# Reading a Nanobody Interface: A Worked Example on a DUF4830 Domain

The target is a DUF4830 domain-containing protein from Pseudomonadota; the sequence may be one domain of it: MKYLVATLLLMLLTSCASLPSPQQAAAADYGSYPSNYEQVVKAYYDNTLKDPSSAQYRDIALPKQFWLGNRFTGAQYGYMVCVTLNAKNSYGAYIGFQTDGLLIRDGVVIQYVPKGDWFGKQMC

The binder is a nanobody, numbered sequentially along the chain shown: QVQLVESGGGSVQAGGSLRLSCAASGVTFSDYILGWFRQAPGKQREFVAAISGRTGRPYYADSVKGRFTITRDNAKNTMYLQMDSLKPEDTAVYYCNAYRFRGGQPPELYWGQGTQVTVSS

This is the structural model for those sequences.
């Protein structure tokens, strides 16, 4: 009886996703540096903005090694690009310049961080 | 289910041309960012070109700009990479991909199997 209950508790504890420790994050594989990051960023917005032809890019920052995640999805490792842009909404009005984060891994955008805000934390 | 199938790889002398194709099933190209990547032996996979399935606007790595042309045909659910003025440095396995972001979730990402391109001196 005691050993069966302890075994079940150990199995339940292994089912939760966990965030990396600082040591795990330091040793993780972040993929290749995206030397063509400006093209990757522009291709992403060209496909995702309401009016991509209206896009005005003020700044596309150099990629920085970075990870994102949460307790439910785990961690994604890549290079964060902070990009400041403005574009029109579906009503044809400019929404104002904002700074977004794009996490790039092996030449692909794997996470969008609108306004640099990741669950209440500013990443850009 | 989603499948991407590359074709058109092969061997060519430096200065020659090849045309790669990537045919898709299970996706509608107009919703995706479409791309070509390459991996040479002992190197990491690198970006070559992308095209918005939605707008048709192309984007290129600096190393291929002016020599390679990416296009897509949404009616045929196929994209192409025309490779001109080929150099030995272009020798690699070429992969096509398609990805899209559906707000608040990780991107959908699909890869083809790869096709070998060999450029001899």

The binding effects described here come from structure-based predictions, not from measurements, and so do the structures.

The site on the target has two main parts. One is helical and mostly polar, running from Q39 through K42, A43, Y44, D46 and N47 to P52. The other is a strand, V108 to Y112, with greasy side chains at V108, V109 and I110. Loop residues such as S32, N36 and G107 fill in the edges.

In the starting model, the binder's CDR1 and CDR2 face the helical part. I33 packs against A43, Y44 and N47, while S52, R54, T55, R57 and Y59 gather around D46 and N47. CDR3 covers the strand through Y99, F101, P107 and L109. Framework residues Q44, F47 and D62 reach S32, N36 and Q39. Each step below mutates the current lead, which at first is this starting design.

## Step 1: S30N and Y59K

Let's talk about S30N and Y59K. Together, they are predicted to hurt binding to the target badly. S30, in CDR1, only grazes the target's N47. Y59, in CDR2, does much more: it packs on Q39, K42, A43 and D46 and hydrogen-bonds to D46. With both mutations, the model no longer places the complex confidently. Lysine lacks tyrosine's aromatic ring and brings a positive charge near K42, which may be the problem, but the pair was not separated. The current lead stays.

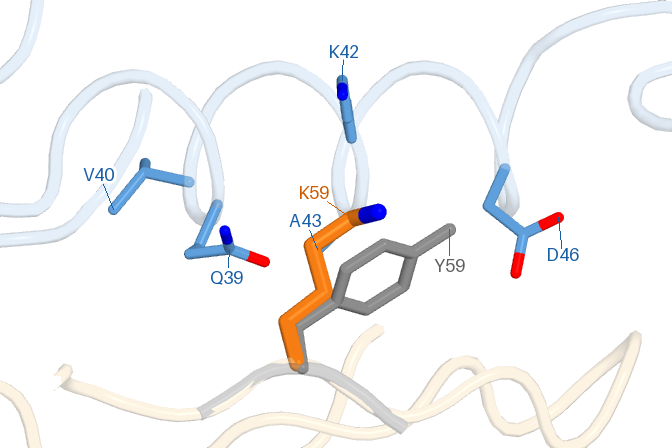
Y59K laid onto the earlier design's pose, with the old side chain in gray, the new one in orange, and target residues Q39, V40, K42, A43 and D46 in blue. Dashes in these pictures mark polar contacts in a single prediction; the text counts only contacts that most of the models share.

## Step 2: L109N

Per the model, L109N probably lowers affinity for the target, by a clear but not drastic margin. L109 sits in CDR3 and packs on the target's V108. N109 makes only slight contact there, and two hydrogen bonds elsewhere disappear: Y59 to D46, and the backbone of D62 to N36. A polar asparagine is likely a poorer partner for valine than leucine is. The current lead is unchanged.

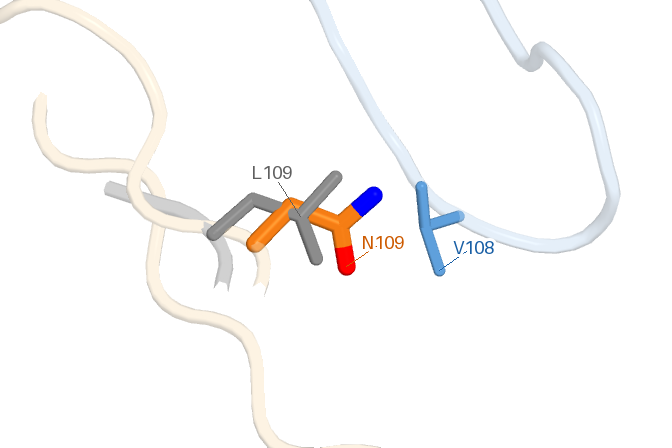
L109N beside target residue V108.

## Step 3: S30K and Y99E

S30K with Y99E likely disfavors complex formation, and the predicted loss is large. S30 again has little to lose, since it scarcely reaches N47. Y99, in CDR3, packs on the target's V108. The model finds no dependable placement for the double mutant. Glutamate puts a negative charge where an aromatic ring had met a greasy side chain, a plausible cause, although S30K may contribute. The current lead stays.

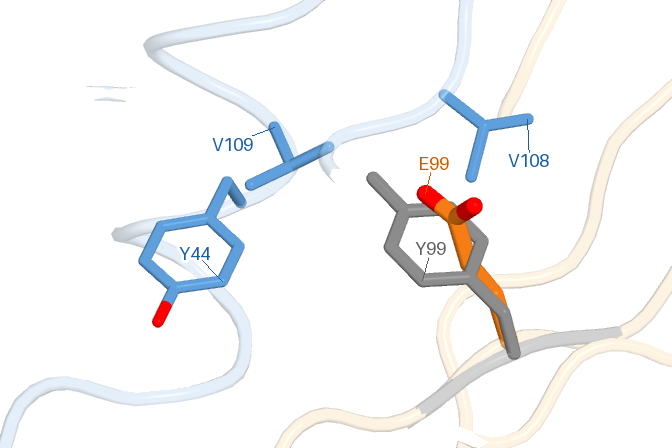
Y99E laid onto the earlier design's pose, near target residues Y44, V108 and V109.

## Step 4: T55Y and R57K

Let's talk about T55Y and R57K. The pair is predicted to hurt binding to the target severely. Both residues belong to CDR2 and both work on D46: T55 through packing and a hydrogen bond, R57 through packing and a salt bridge. Y55 packs on D46 and P52 without the hydrogen bond, and K57 hardly meets D46. R54 also stops packing on P52. New hydrogen bonds from Q44 to S32 and from Y99 to the backbone of V109 do not make up for this. Weaker polar contact with the acidic D46 may explain the loss, but the mutations share the blame for now. The current lead stays.

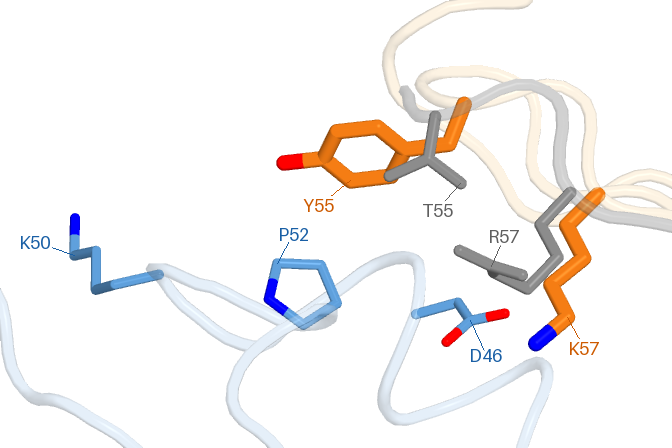
T55Y and R57K near target residues D46, K50 and P52.

## Step 5: S52Y

Per the model, S52Y probably lowers affinity for the target, and by a large amount. S52 is a small CDR2 residue that packs on D46 and hydrogen-bonds to N47. With tyrosine there, the predicted complex loses its confident arrangement, so no new contacts can be read. The likely trouble is size: tyrosine is far bulkier than serine. The current lead keeps S52.

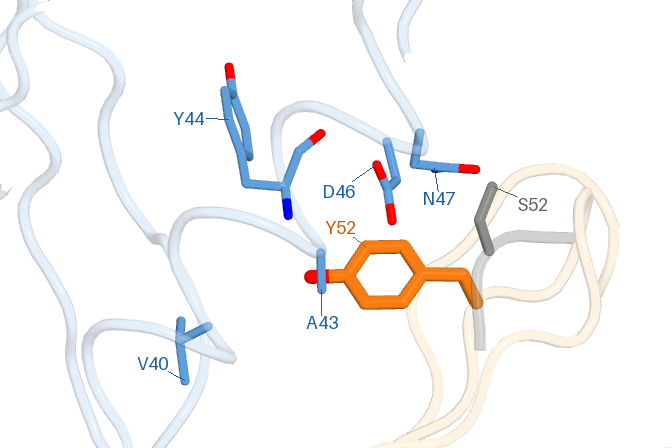
S52Y near target residues V40, A43, Y44, D46 and N47.

## Step 6: N97I

N97I likely disfavors complex formation, with a large predicted penalty. N97 lies in CDR3 and only skims V108; I97 does the same. The differences appear elsewhere. F47 no longer packs on Q39, Y59 no longer packs on D46, and L109 no longer packs on V108, while the backbone of Y60 gains a hydrogen bond to Q39. The direct contact therefore doesn't explain the result, though the scattered losses are consistent with it. The current lead stays.

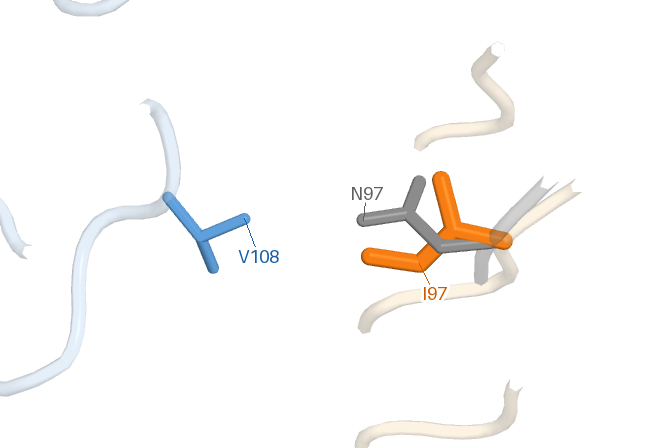
N97I near target residue V108.

## Step 7: Y99D and L109I

Let's talk about Y99D and L109I. Together, they are predicted to hurt binding to the target badly. Both are CDR3 positions whose original side chains pack on V108. In the double mutant, the complex is not placed with confidence. Aspartate, like the glutamate of Step 3, sets a negative charge against a greasy surface, which may be the larger fault; isoleucine at least remains greasy. Without the single mutants, that is only an inference. The current lead stays.

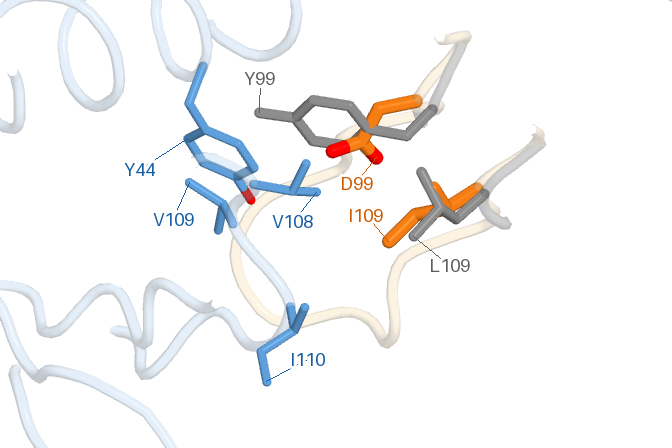
Y99D and L109I laid onto the earlier design's pose, near target residues Y44, V108, V109 and I110.

## Step 8: I33H

Per the model, I33H probably lowers affinity for the target by a wide margin. I33 is the CDR1 residue that packs on A43, Y44 and N47. After the mutation, the model cannot settle on a reliable complex. Histidine is polar where isoleucine is greasy, so it probably gives up favorable packing against A43 and Y44. The current lead keeps I33.

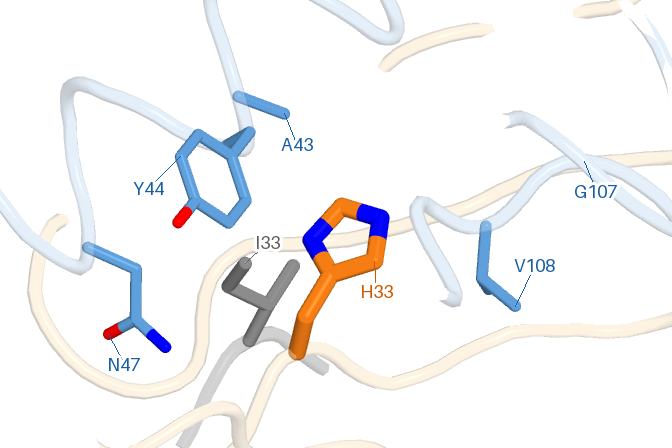
I33H near target residues A43, Y44, N47, G107 and V108.

## Step 9: N97L

N97L likely leaves complex formation almost unaffected. This is the CDR3 position of Step 6, and leucine, like asparagine, only skims V108. The one loss elsewhere is R54's packing on N47. Leucine and isoleucine are equally greasy, so greasiness cannot explain why their predictions differ; the two do differ in shape, but the contacts do not settle the matter. With no gain, the current lead keeps N97.

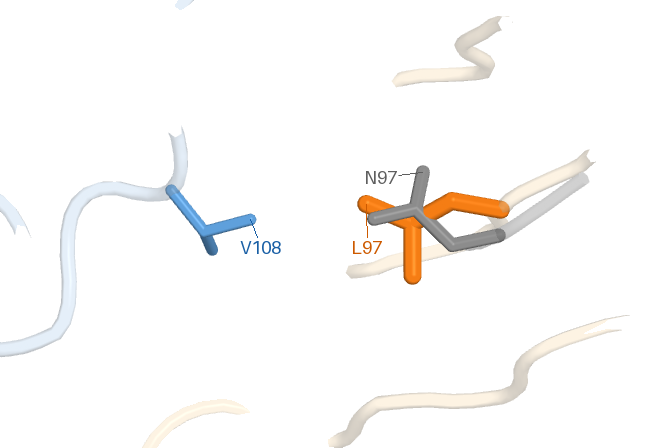
N97L near target residue V108.

## Step 10: N97D

Let's talk about N97D. It is predicted to hurt binding to the target badly. Aspartate is close to asparagine in size but carries a negative charge. The slight contact with V108 gives way to a complex the model cannot place confidently. Since size barely changes, the charge is the likely culprit, although so light a contact does not show how it acts. The current lead stays.

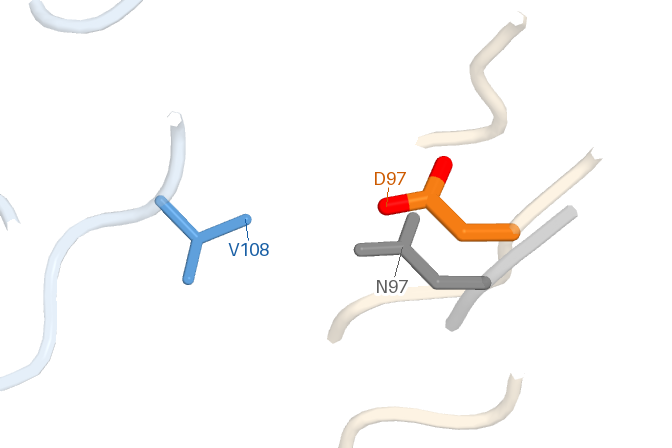
N97D near target residue V108.

## Step 11: D31L

Per the model, D31L probably does not alter affinity for the target noticeably. D31, in CDR1, hydrogen-bonds to N47 through its backbone, and L31 does the same. Swapping a charged side chain for a greasy one leaves that bond in place, which likely explains the small effect. The current lead keeps D31.

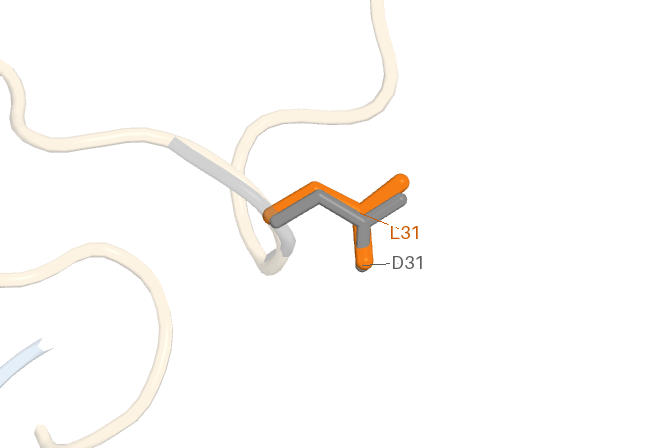
D31L, with no target residue close enough to be drawn.

## Step 12: F101L and L109N

F101L with L109N likely favors complex formation, a plain predicted improvement. F101, in CDR3, packs on Y44 and Y112. L101 instead packs on Y44, V109, I110 and Q111, reaching more of the strand. N109 still only grazes V108. S52 adds packing on N47, while the backbone bond from D31 to N47 and the packing of P107 on I110 are lost. L109N alone was predicted to weaken binding in Step 2, so the gain seems to depend on F101L, perhaps because leucine fits the greasy strand well. F101L was not tried alone, however. Both mutations carry forward in the new current lead.

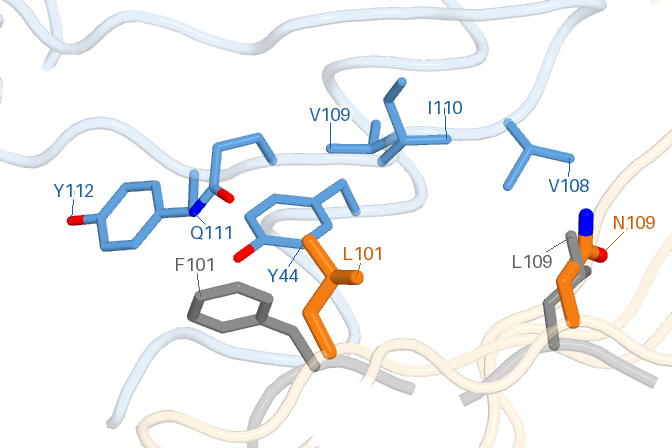
F101L and L109N near target residues Y44, V108, V109, I110, Q111 and Y112.

## Step 13: R57K and L101W

Let's talk about R57K and L101W. Together, they are predicted to hurt binding to the target severely. R57 packs on D46 and forms a salt bridge with it; L101 packs on Y44, V109, I110 and Q111. The model gives the double mutant no trustworthy placement. Tryptophan is much larger than leucine and may not fit, whereas lysine preserves arginine's positive charge. The pair alone cannot prove which matters. The current lead stays.

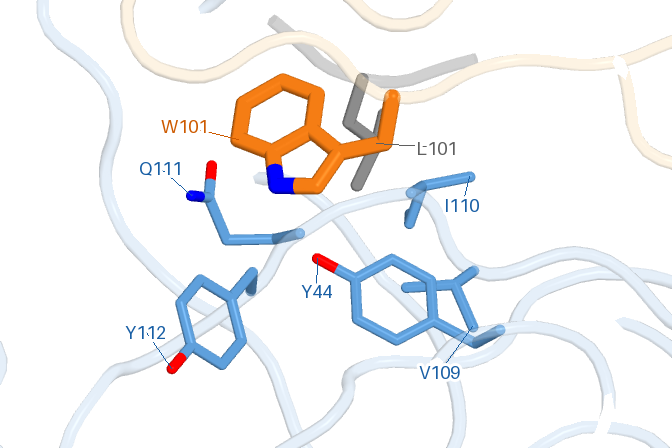
L101W near target residues Y44, V109, I110, Q111 and Y112.

## Step 14: S52N and Y99F

Per the model, S52N with Y99F probably lowers affinity for the target by a large amount. In the current lead, S52 packs on D46 and N47 and hydrogen-bonds to N47, while Y99 packs on V108 and V109. The double mutant has no confidently predicted arrangement. Asparagine is larger than serine, and phenylalanine keeps the ring but drops tyrosine's hydroxyl. Either change could matter, and neither can be singled out. The current lead stays.

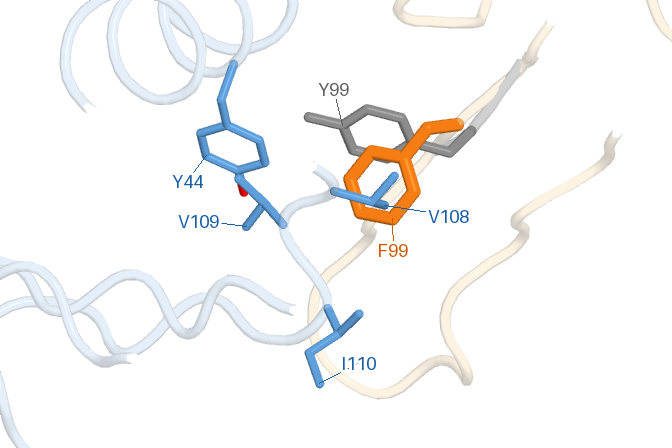
Y99F laid onto the earlier design's pose, near target residues Y44, V108, V109 and I110.

## Step 15: R57K

R57K likely leaves complex formation essentially unaffected. K57 still packs on D46, though the salt bridge is no longer seen. Keeping a positive charge beside an acidic residue probably suffices. This also clarifies Step 13: with R57K nearly neutral in the same lead, L101W is the likelier source of that loss. The current lead keeps R57.

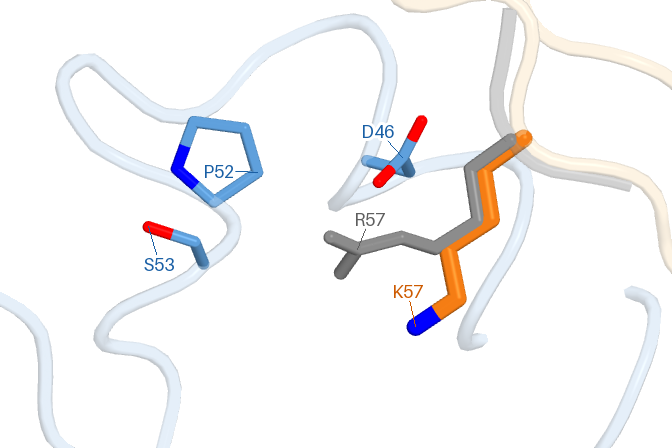
R57K near target residues D46, P52 and S53.

## Step 16: P107G

Let's talk about P107G. It is predicted to help binding to the target, a plain improvement. P107, in CDR3, had only a faint contact with I110, and G107 has no lasting one. The gains lie elsewhere in the loop: Y99 hydrogen-bonds to the backbone of V109, L101 adds packing on Y112, and the backbone of G104 hydrogen-bonds to Q111. Glycine is more flexible than proline, which may let the loop settle better on the strand. P107G carries forward in the new current lead.

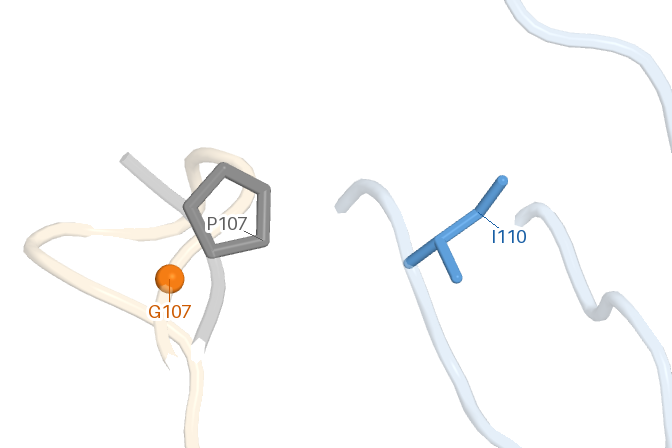
P107G near target residue I110.

## Step 17: S52K

Per the model, S52K probably lowers affinity for the target by a large margin. S52 packs on D46 and N47 and hydrogen-bonds to N47. With lysine, the confident placement is gone. A positive charge near D46 might have seemed attractive, but lysine is much longer than serine, and size is again the likely obstacle. The current lead keeps S52.

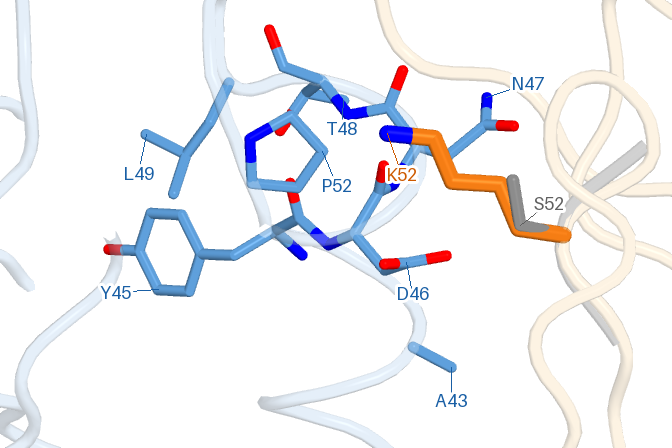
S52K laid onto the earlier design's pose, near target residues A43, Y45, D46, N47, T48, L49 and P52.

## The Final Design

The best design overall is the lead from Step 16, which carries F101L, P107G and L109N. It is predicted to bind far better than the starting nanobody, in a confidently modelled complex: QVQLVESGGGSVQAGGSLRLSCAASGVTFSDYILGWFRQAPGKQREFVAAISGRTGRPYYADSVKGRFTITRDNAKNTMYLQMDSLKPEDTAVYYCNAYRLRGGQPGENYWGQGTQVTVSS

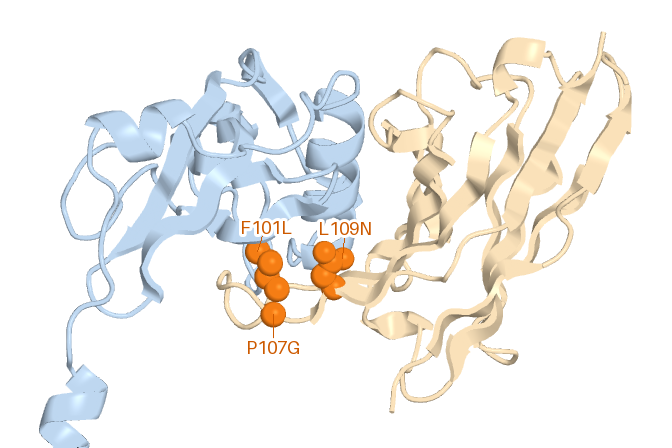
The whole final complex, with the target in pale blue, the binder in pale orange, and the side chains that differ from the start as orange spheres.

## What This Target Wants from a Binder

Against the helical part, the predictions favor a small residue at 52, where serine meets D46 and N47; tyrosine and lysine both fare badly there, and asparagine fails in a pair. Position 33 favors a greasy side chain over histidine. Around the acidic D46, a positive charge at 57 suits, and arginine and lysine look interchangeable in the later lead. Threonine at 55 and tyrosine at 59 are best kept, though the mutations tried there came only in pairs. R54, never mutated, hydrogen-bonds to the helix and the L49 loop in the final model.

Against the strand, position 101 favors leucine, with phenylalanine apparently second and bulky tryptophan probably too large. Position 99 favors tyrosine; the acidic replacements and phenylalanine all failed, but always beside another mutation. Glycine at 107 seems to help by freeing the loop rather than by touching the target. Asparagine at 109 is acceptable alongside L101, yet costly beside F101.

Some positions teach caution. At 97, asparagine and leucine are predicted to be equivalent, while isoleucine and aspartate are harmful, even though the residue scarcely touches the target. At 31, the side chain seems to matter little. Overall, the predictions favor compact, greasy contacts on the strand and polar or positive ones around D46, and they warn against bulk at 52 and negative charge at 97 and probably 99.